# Mutations in a minibinder against a Vibrio ABM domain protein

The target was an ABM domain-containing protein from Vibrio, possibly a single domain of it.

Target sequence: METVIETVQFRLTAGTTEQDAIAAAKQSQTFVKNLPGFLYRSLSHEATDDVWTDIIYWRSMDDAKQAGKQIKQAIEFQPLLSMIDCESFELKHHNLKMCSELEK

Starting minibinder, 91 residues: MSEEERERKRREQRREVEALRREIERMIQEGRESIPALQRLYRRMERLQGRIVEVMDDHDENPELFRVLLGLQNAMRLVRLRIAAIRRARQ

A model of the two together, with the target as the first chain:
Amino acid sequence: METVIETVQFRLTAGTTEQDAIAAAKQSQTFVKNLPGFLYRSLSHEATDDVWTDIIYWRSMDDAKQAGKQIKQAIEFQPLLSMIDCESFELKHHNLKMCSELEK
Amino acid sequence: MSEEERERKRREQRREVEALRREIERMIQEGRESIPALQRLYRRMERLQGRIVEVMDDHDENPELFRVLLGLQNAMRLVRLRIAAIRRARQ
């Protein structure tokens, strides 16, 4: 079983503040933290291109895929999802090959 | 459901979302927005959201359907913001 890194990149919809996005992400974490296979999550912002990157570590690809199905229906995620500019949305899964923070 | 049928459904739902977004834009440009009219659009969007989520439960792993869902949610947020703006202007 190989750990999977889910990367989601996006820009925010017009009129959405950084503060709005951070609050929405924190709300979504109340749901994500309890999903089977959840390991770690970070949300970051790159200022030059104004791109947000949500990185989630999952115990397996199956866990990541099941989480994705549940996230799409979760009320806790709807604020964040509504702030994502749909034309900018990119999602990828990576197989973890090395990570110092997850090997404790 | 075959992949061809899934692709056709995704295209159909994308067109529905785009039509709703154009309707909102047209309403604003023509000065016809009102809370009742915006609420009626919002209810139509909620019904479409339900249909999109139902298709996703059929194990559609294609990210394009998720982009369609995000586009609908962007439009739903726009409607909520317009209603709030109208209420603030009424004070």

The site ran along a largely helical stretch of the target from Lys65 to Cys86, taking in Thr13, Thr16, Phe89 and Leu91 as well. Target Leu81, Ile84, Cys86 and Phe89 formed a hydrophobic patch facing the binder's third helix.

All structures and outcomes here were computed, by predicting each complex and scoring its interface, rather than measured. Each trial mutated the parent, meaning the best binder design up to that point.

## Trial 1: tyrosine in place of Gln49, isoleucine in place of Asn74

This pair was far inferior to the starting design by the score, and no reliable complex was predicted. Gln49, in helix 2, had only grazed target Gln78, whereas Asn74, in helix 3, had hydrogen-bonded to the target backbone at Ser82, Ile84 and Cys86. Isoleucine's side chain cannot make those bonds, a plausible cause, though neither mutation was tested alone.

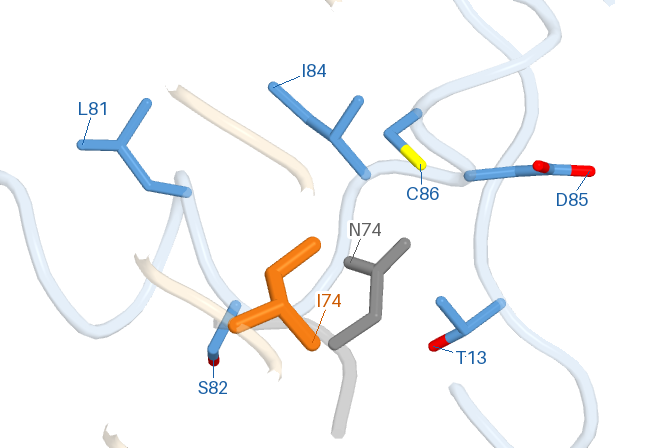
Isoleucine (orange) in place of Asn74 (gray), with target residues in blue, including Ser82, Ile84 and Cys86. Throughout, dashed lines are the polar contacts of just the one model drawn; the description keeps to bonds found in a majority of the models.

## Trial 2: tryptophan in place of both Val53 and Phe66

Far superior by the score, this variant became the parent. In helix 2, Val53 had touched target Gln73, and Trp53 reached target Lys72 too. In helix 3, Trp66 kept phenylalanine's contacts with target Lys72 and Phe89 and added Leu81. The larger rings probably buried more surface, outweighing the lost contacts of binder Asp57 with target Gln73 and binder Arg77 with target Met83.

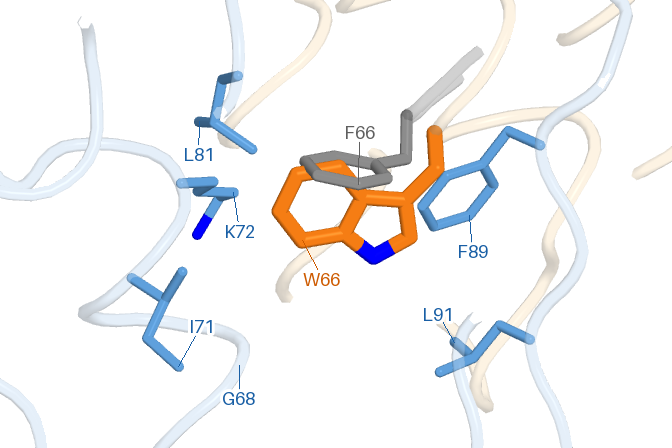
Tryptophan in place of Phe66, near target Lys72, Leu81 and Phe89.

## Trial 3: glutamine in place of Asp60, methionine in place of Leu70

The result was far inferior by the score. Loop residue Asp60 had scarcely reached target Lys65, while Gln60 met target Lys65, Gly68 and Lys69, hydrogen-bonding to the last one's backbone. Met70, in helix 3, touched the same hydrophobic patch as leucine, but binder Trp66 lost target Leu81. These contacts do not readily explain so large a drop.

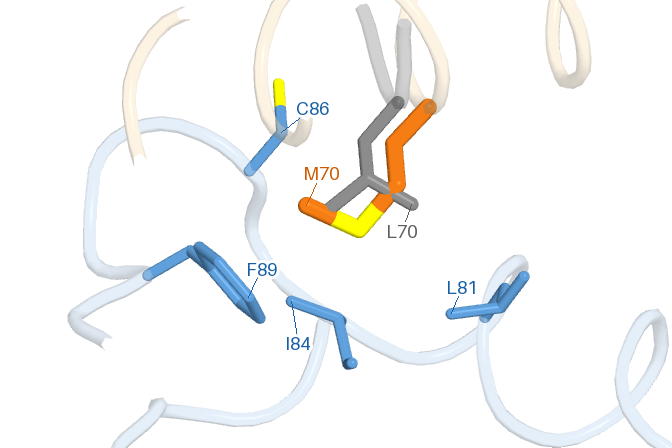
Methionine in place of Leu70, among target Leu81, Ile84, Cys86 and Phe89.

## Trial 4: phenylalanine in place of Arg67, tryptophan in place of Leu70

By the score these mutations were far inferior, and the binder could not be placed with confidence. Arg67, in helix 3, had formed a hydrogen bond to the backbone of target Phe89 and a salt bridge with target Glu90. Phenylalanine can supply neither, and tryptophan may have crowded the hydrophobic patch.

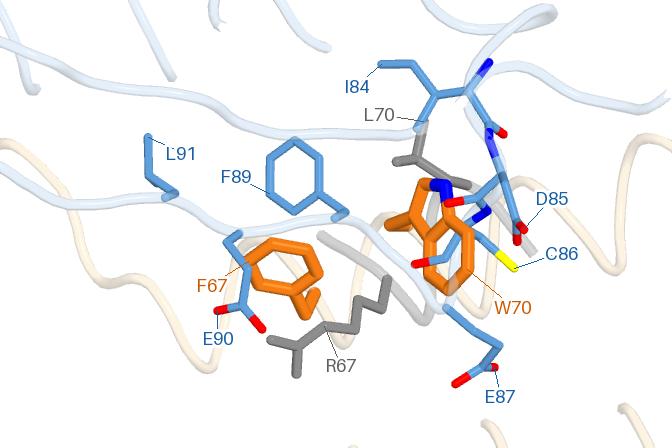
Phenylalanine in place of Arg67 and tryptophan in place of Leu70, laid onto the parent's pose near target Cys86, Phe89 and Glu90.

## Trial 5: leucine in place of Met56

Leucine proved inferior by the score. Both side chains rested against target Lys72 from this loop position, but binder Trp66 lost target Leu81 while binder Arg67 gained target Cys86. Branched leucine may have fitted less easily than flexible methionine, nudging the interface.

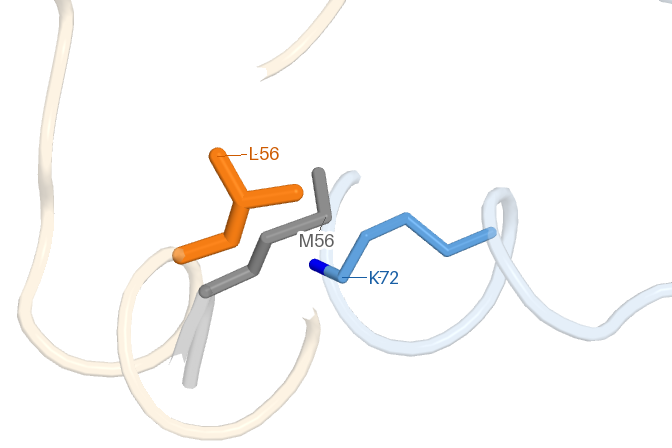
Leucine in place of Met56, beside target Lys72.

## Trial 6: tyrosine in place of Leu70

This single mutation was far inferior by the score. Leucine had nestled among target Leu81, Ile84, Cys86 and Phe89; with tyrosine, no dependable arrangement emerged. A bulky ring with a polar hydroxyl probably suited that patch poorly.

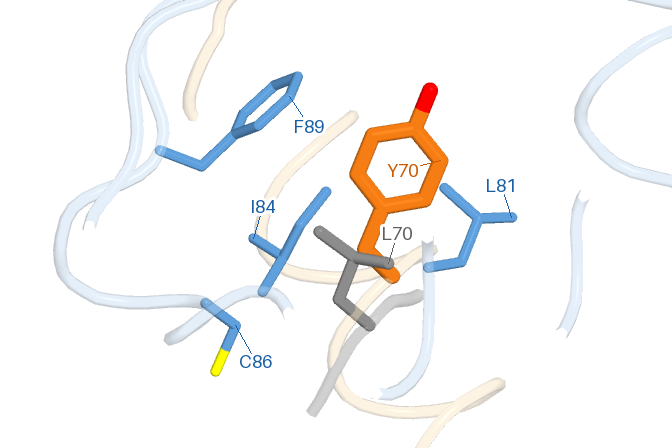
Tyrosine in place of Leu70, with target Leu81, Ile84, Cys86 and Phe89.

## Trial 7: asparagine in place of Arg32

Asparagine was superior by the score and was carried forward with both tryptophans. Neither residue at this loop position touched the target consistently, so the contacts leave the gain unexplained.

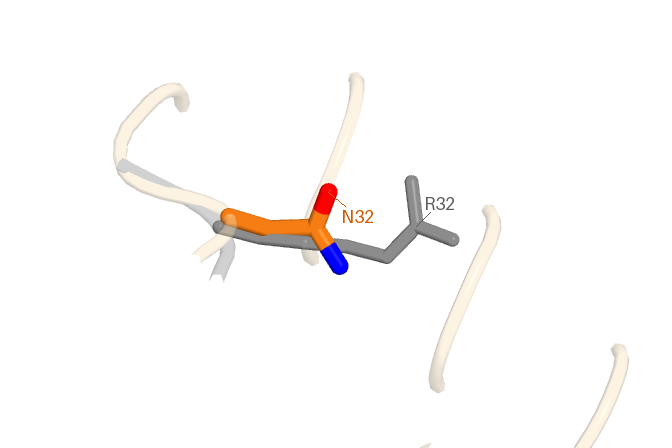
Asparagine in place of Arg32, with no target residue near enough to draw.

## Trial 8: glutamate in place of Arg67, phenylalanine in place of Leu70

Together these were far inferior by the score, leaving the binder's position uncertain. Glutamate put a negative charge where arginine had paired with target Glu90, which could have caused repulsion. Phenylalanine kept position 70 hydrophobic but may have been the wrong shape for the patch.

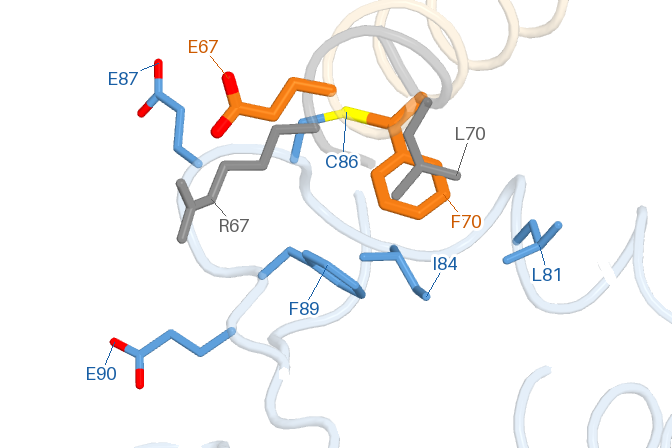
Glutamate in place of Arg67 and phenylalanine in place of Leu70, near target Leu81, Phe89 and Glu90.

## Trial 9: alanine in place of Glu61, tyrosine in place of Leu70

The variant came out far inferior by the score, without a trustworthy predicted complex. Loop residue Glu61 had lain against target Leu91 and His93. Because Tyr70 alone had already had a similar effect, alanine's part could not be judged.

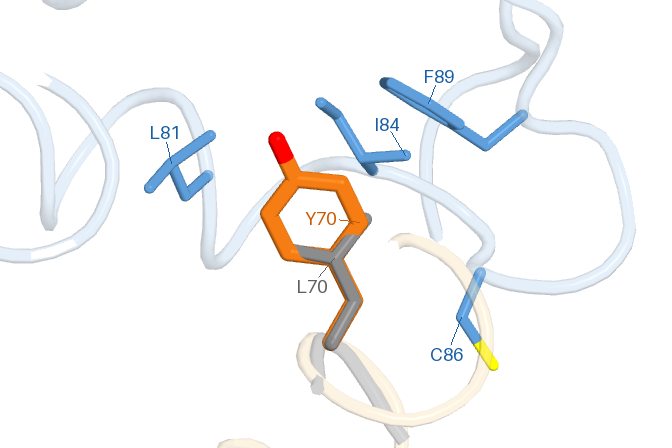
Tyrosine in place of Leu70, laid onto the parent's pose beside target Leu81, Ile84, Cys86 and Phe89.

## Trial 10: methionine in place of Arg67

Methionine was far inferior by the score and yielded no reliable placement. Arginine had touched target Cys86, Glu87 and Phe89, besides making its backbone hydrogen bond and salt bridge. Methionine is also long and flexible, which suggests that arginine's charged, hydrogen-bonding tip was what mattered.

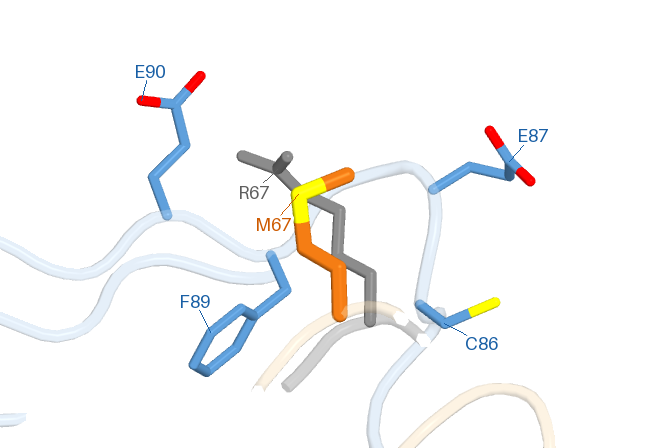
Methionine in place of Arg67, near target Cys86, Glu87, Phe89 and Glu90.

## Trial 11: arginine in place of Gln29, tyrosine in place of Trp53

By the score this pair was about level with the parent, which was retained. Position 29, in helix 1, had no lasting target contact in either form. Tyr53 covered target Lys72 and Gln73 as tryptophan had and hydrogen-bonded to the Lys72 backbone, while binder Glu61 lost target Leu91. Another aromatic ring apparently served about equally well.

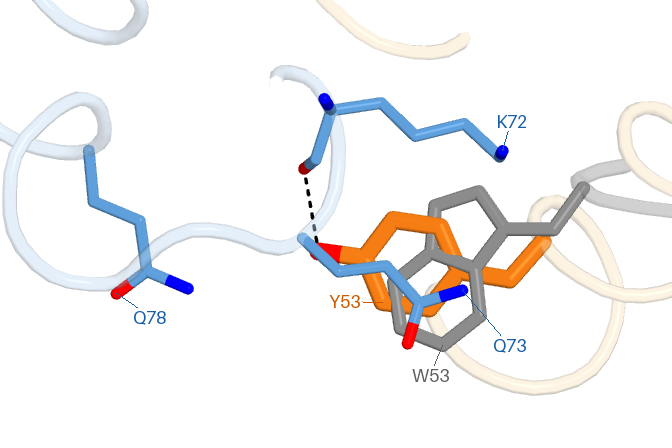
Tyrosine in place of Trp53, with target Lys72, Gln73 and Gln78.

## Trial 12: valine in place of Trp53

Returning to valine was far inferior by the score. It still touched target Lys72 and Gln73, but probably covered less of their long side chains than a broad ring did. This isolated a contribution from Trp53, while that of Trp66 remained unknown.

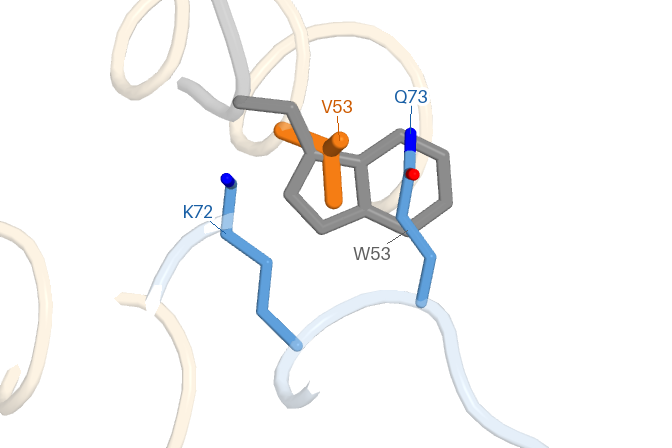
Valine in place of Trp53, beside target Lys72 and Gln73.

## Trial 13: threonine in place of Arg77

This mutation left the design far inferior by the score. Arg77, in helix 3, had leaned on target Ser82, which threonine hardly reached, and binder Glu61 lost target Leu91. Threonine was probably too short to span the gap.

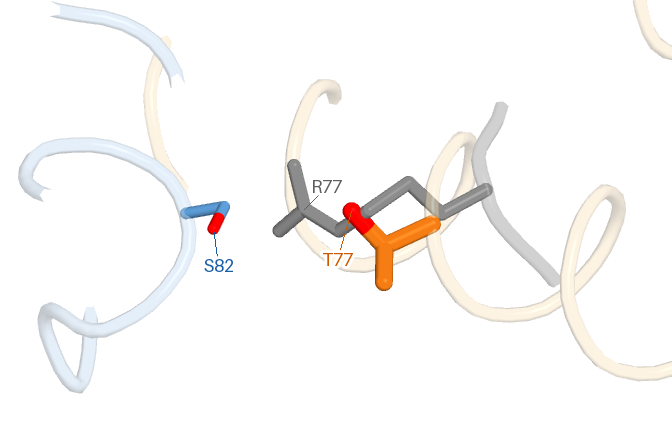
Threonine in place of Arg77, near target Ser82.

## Trial 14: tryptophan in place of Leu70, threonine in place of Arg77

The combination was far inferior by the score, and its docking was uncertain. Thr77 had already been costly alone, so any crowding of the target's hydrophobic patch by tryptophan could only be suspected.

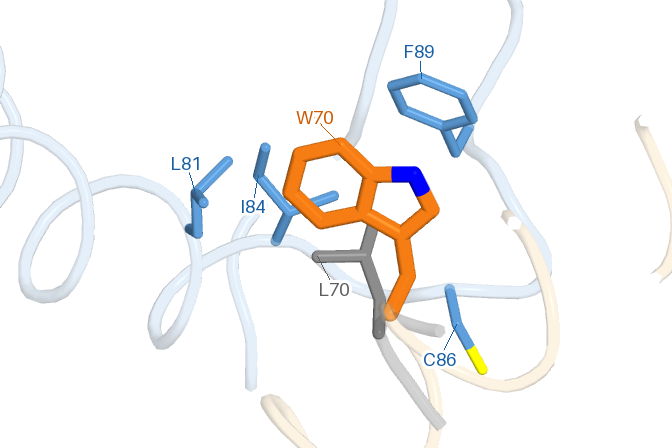
Tryptophan in place of Leu70, among target Leu81, Ile84, Cys86 and Phe89.

## Trial 15: arginine in place of Glu61

This charge reversal was far inferior by the score. Glu61 had touched target Leu91 and His93. With the binder now sitting differently, Arg61 hydrogen-bonded to the backbone of target Glu87 and formed a salt bridge with target Glu90. Those acidic residues may have drawn it into a poorer overall fit.

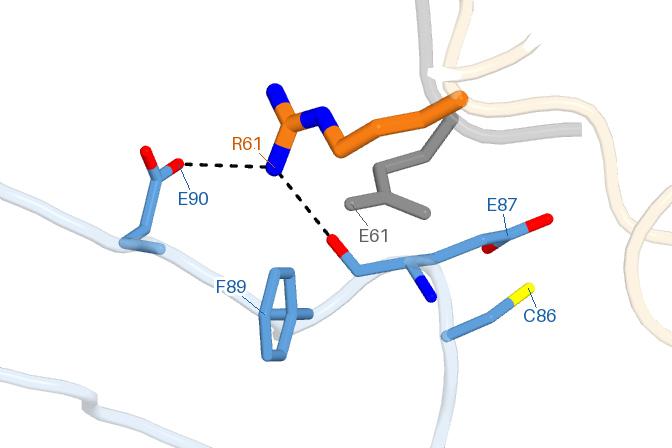
Arginine in place of Glu61, with the old binder laid onto the new pose near target Glu87 and Glu90.

## Trial 16: serine in place of Trp53

Serine was inferior by the score. A hydrogen bond to target Lys72 replaced the ring's packing against target Lys72 and Gln73, and binder Trp66 lost target Leu81. That bond may explain why serine cost less than valine had, despite being smaller.

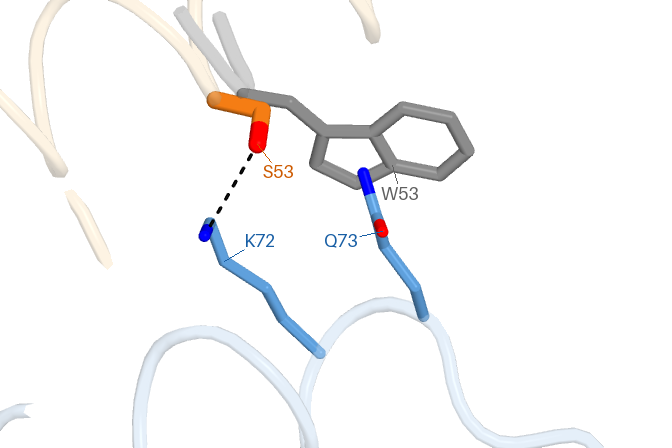
Serine in place of Trp53, beside target Lys72 and Gln73.

## Trial 17: alanine in place of the binder's Gln73

Superior by the score, the alanine variant became the parent. Glutamine, in helix 3, had merely brushed target Lys72 and Gln78, whereas alanine sat against target Leu81 and Ser82. Binder Gln49 and Arg77 gained hydrogen bonds to target Gln78 and Thr16 respectively, although binder Glu61 lost target Leu91. The small side chain probably let the helix settle closer.

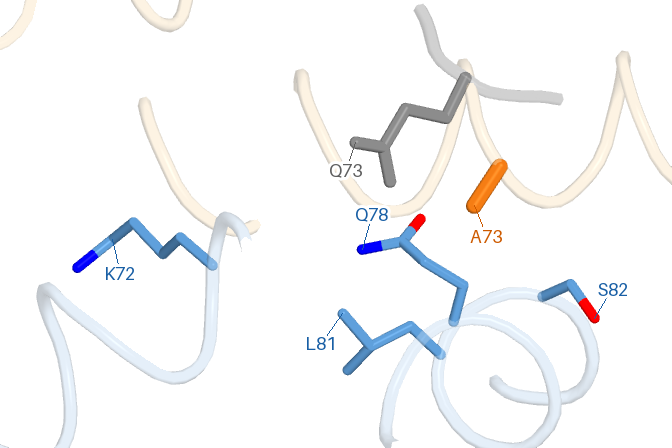
Alanine in place of binder Gln73, with target Lys72, Gln78, Leu81 and Ser82.

## Trial 18: threonine in place of Arg77, alongside Ala73

In the new parent, threonine was again far inferior by the score. Arginine's hydrogen bond to target Thr16 and packing against target Ser82 and Met83 gave way to a faint touch on Ser82. Binder Gln49 also lost its bond to target Gln78, and Ala73 lost target Leu81, suggesting that arginine's reach steadied other contacts.

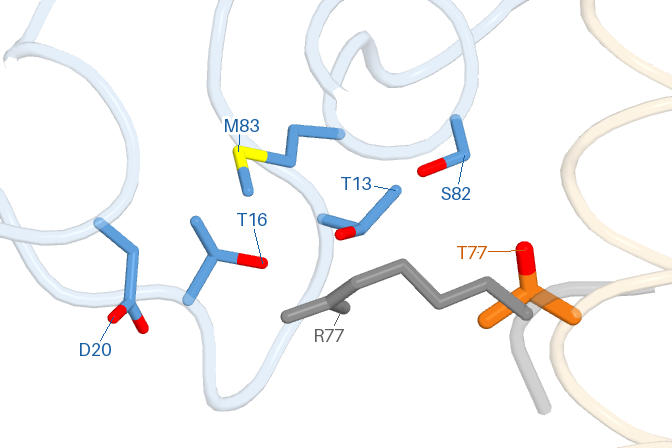
Threonine in place of Arg77, near target Thr16, Ser82 and Met83.

## What this target wants from a binder

The best design came from trial 17 and was far superior to the start by the score, with a confidently predicted interface. It carried Asn32, Trp53, Trp66 and Ala73.

Final sequence: MSEEERERKRREQRREVEALRREIERMIQEGNESIPALQRLYRRMERLQGRIWEVMDDHDENPELWRVLLGLANAMRLVRLRIAAIRRARQ

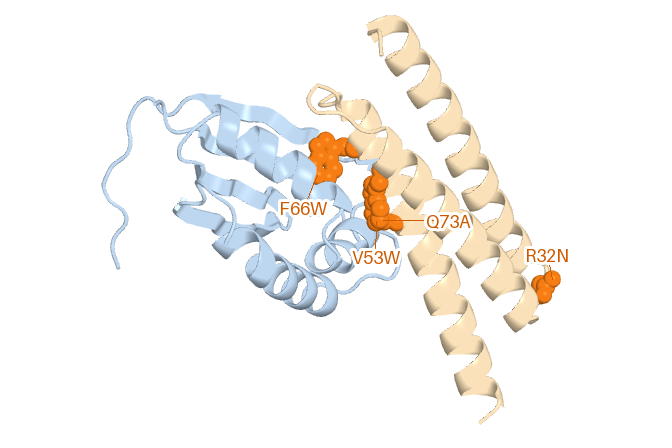
The final complex, with the target pale blue, the binder pale orange and side chains that differ from the start as orange spheres.

The predictions favored an interface carried by binder helix 3: leucine at 70 on the hydrophobic patch, arginine at 67 reaching the backbone of target Phe89, small alanine at 73, and long arginine at 77 extending to target Thr16, Ser82 and Met83. Hydrogen-bonding Asn74 and broad Trp66 also belonged to that face, though neither was tested alone. Against target Lys72 and Gln73, the predictions preferred an aromatic ring at binder position 53 and methionine over leucine at 56. Asn32 helped for no evident reason.

The changes to avoid, by these predictions, were aromatic rings and perhaps methionine at 70, loss of either interface arginine, a small side chain at 53, and arginine in place of Glu61.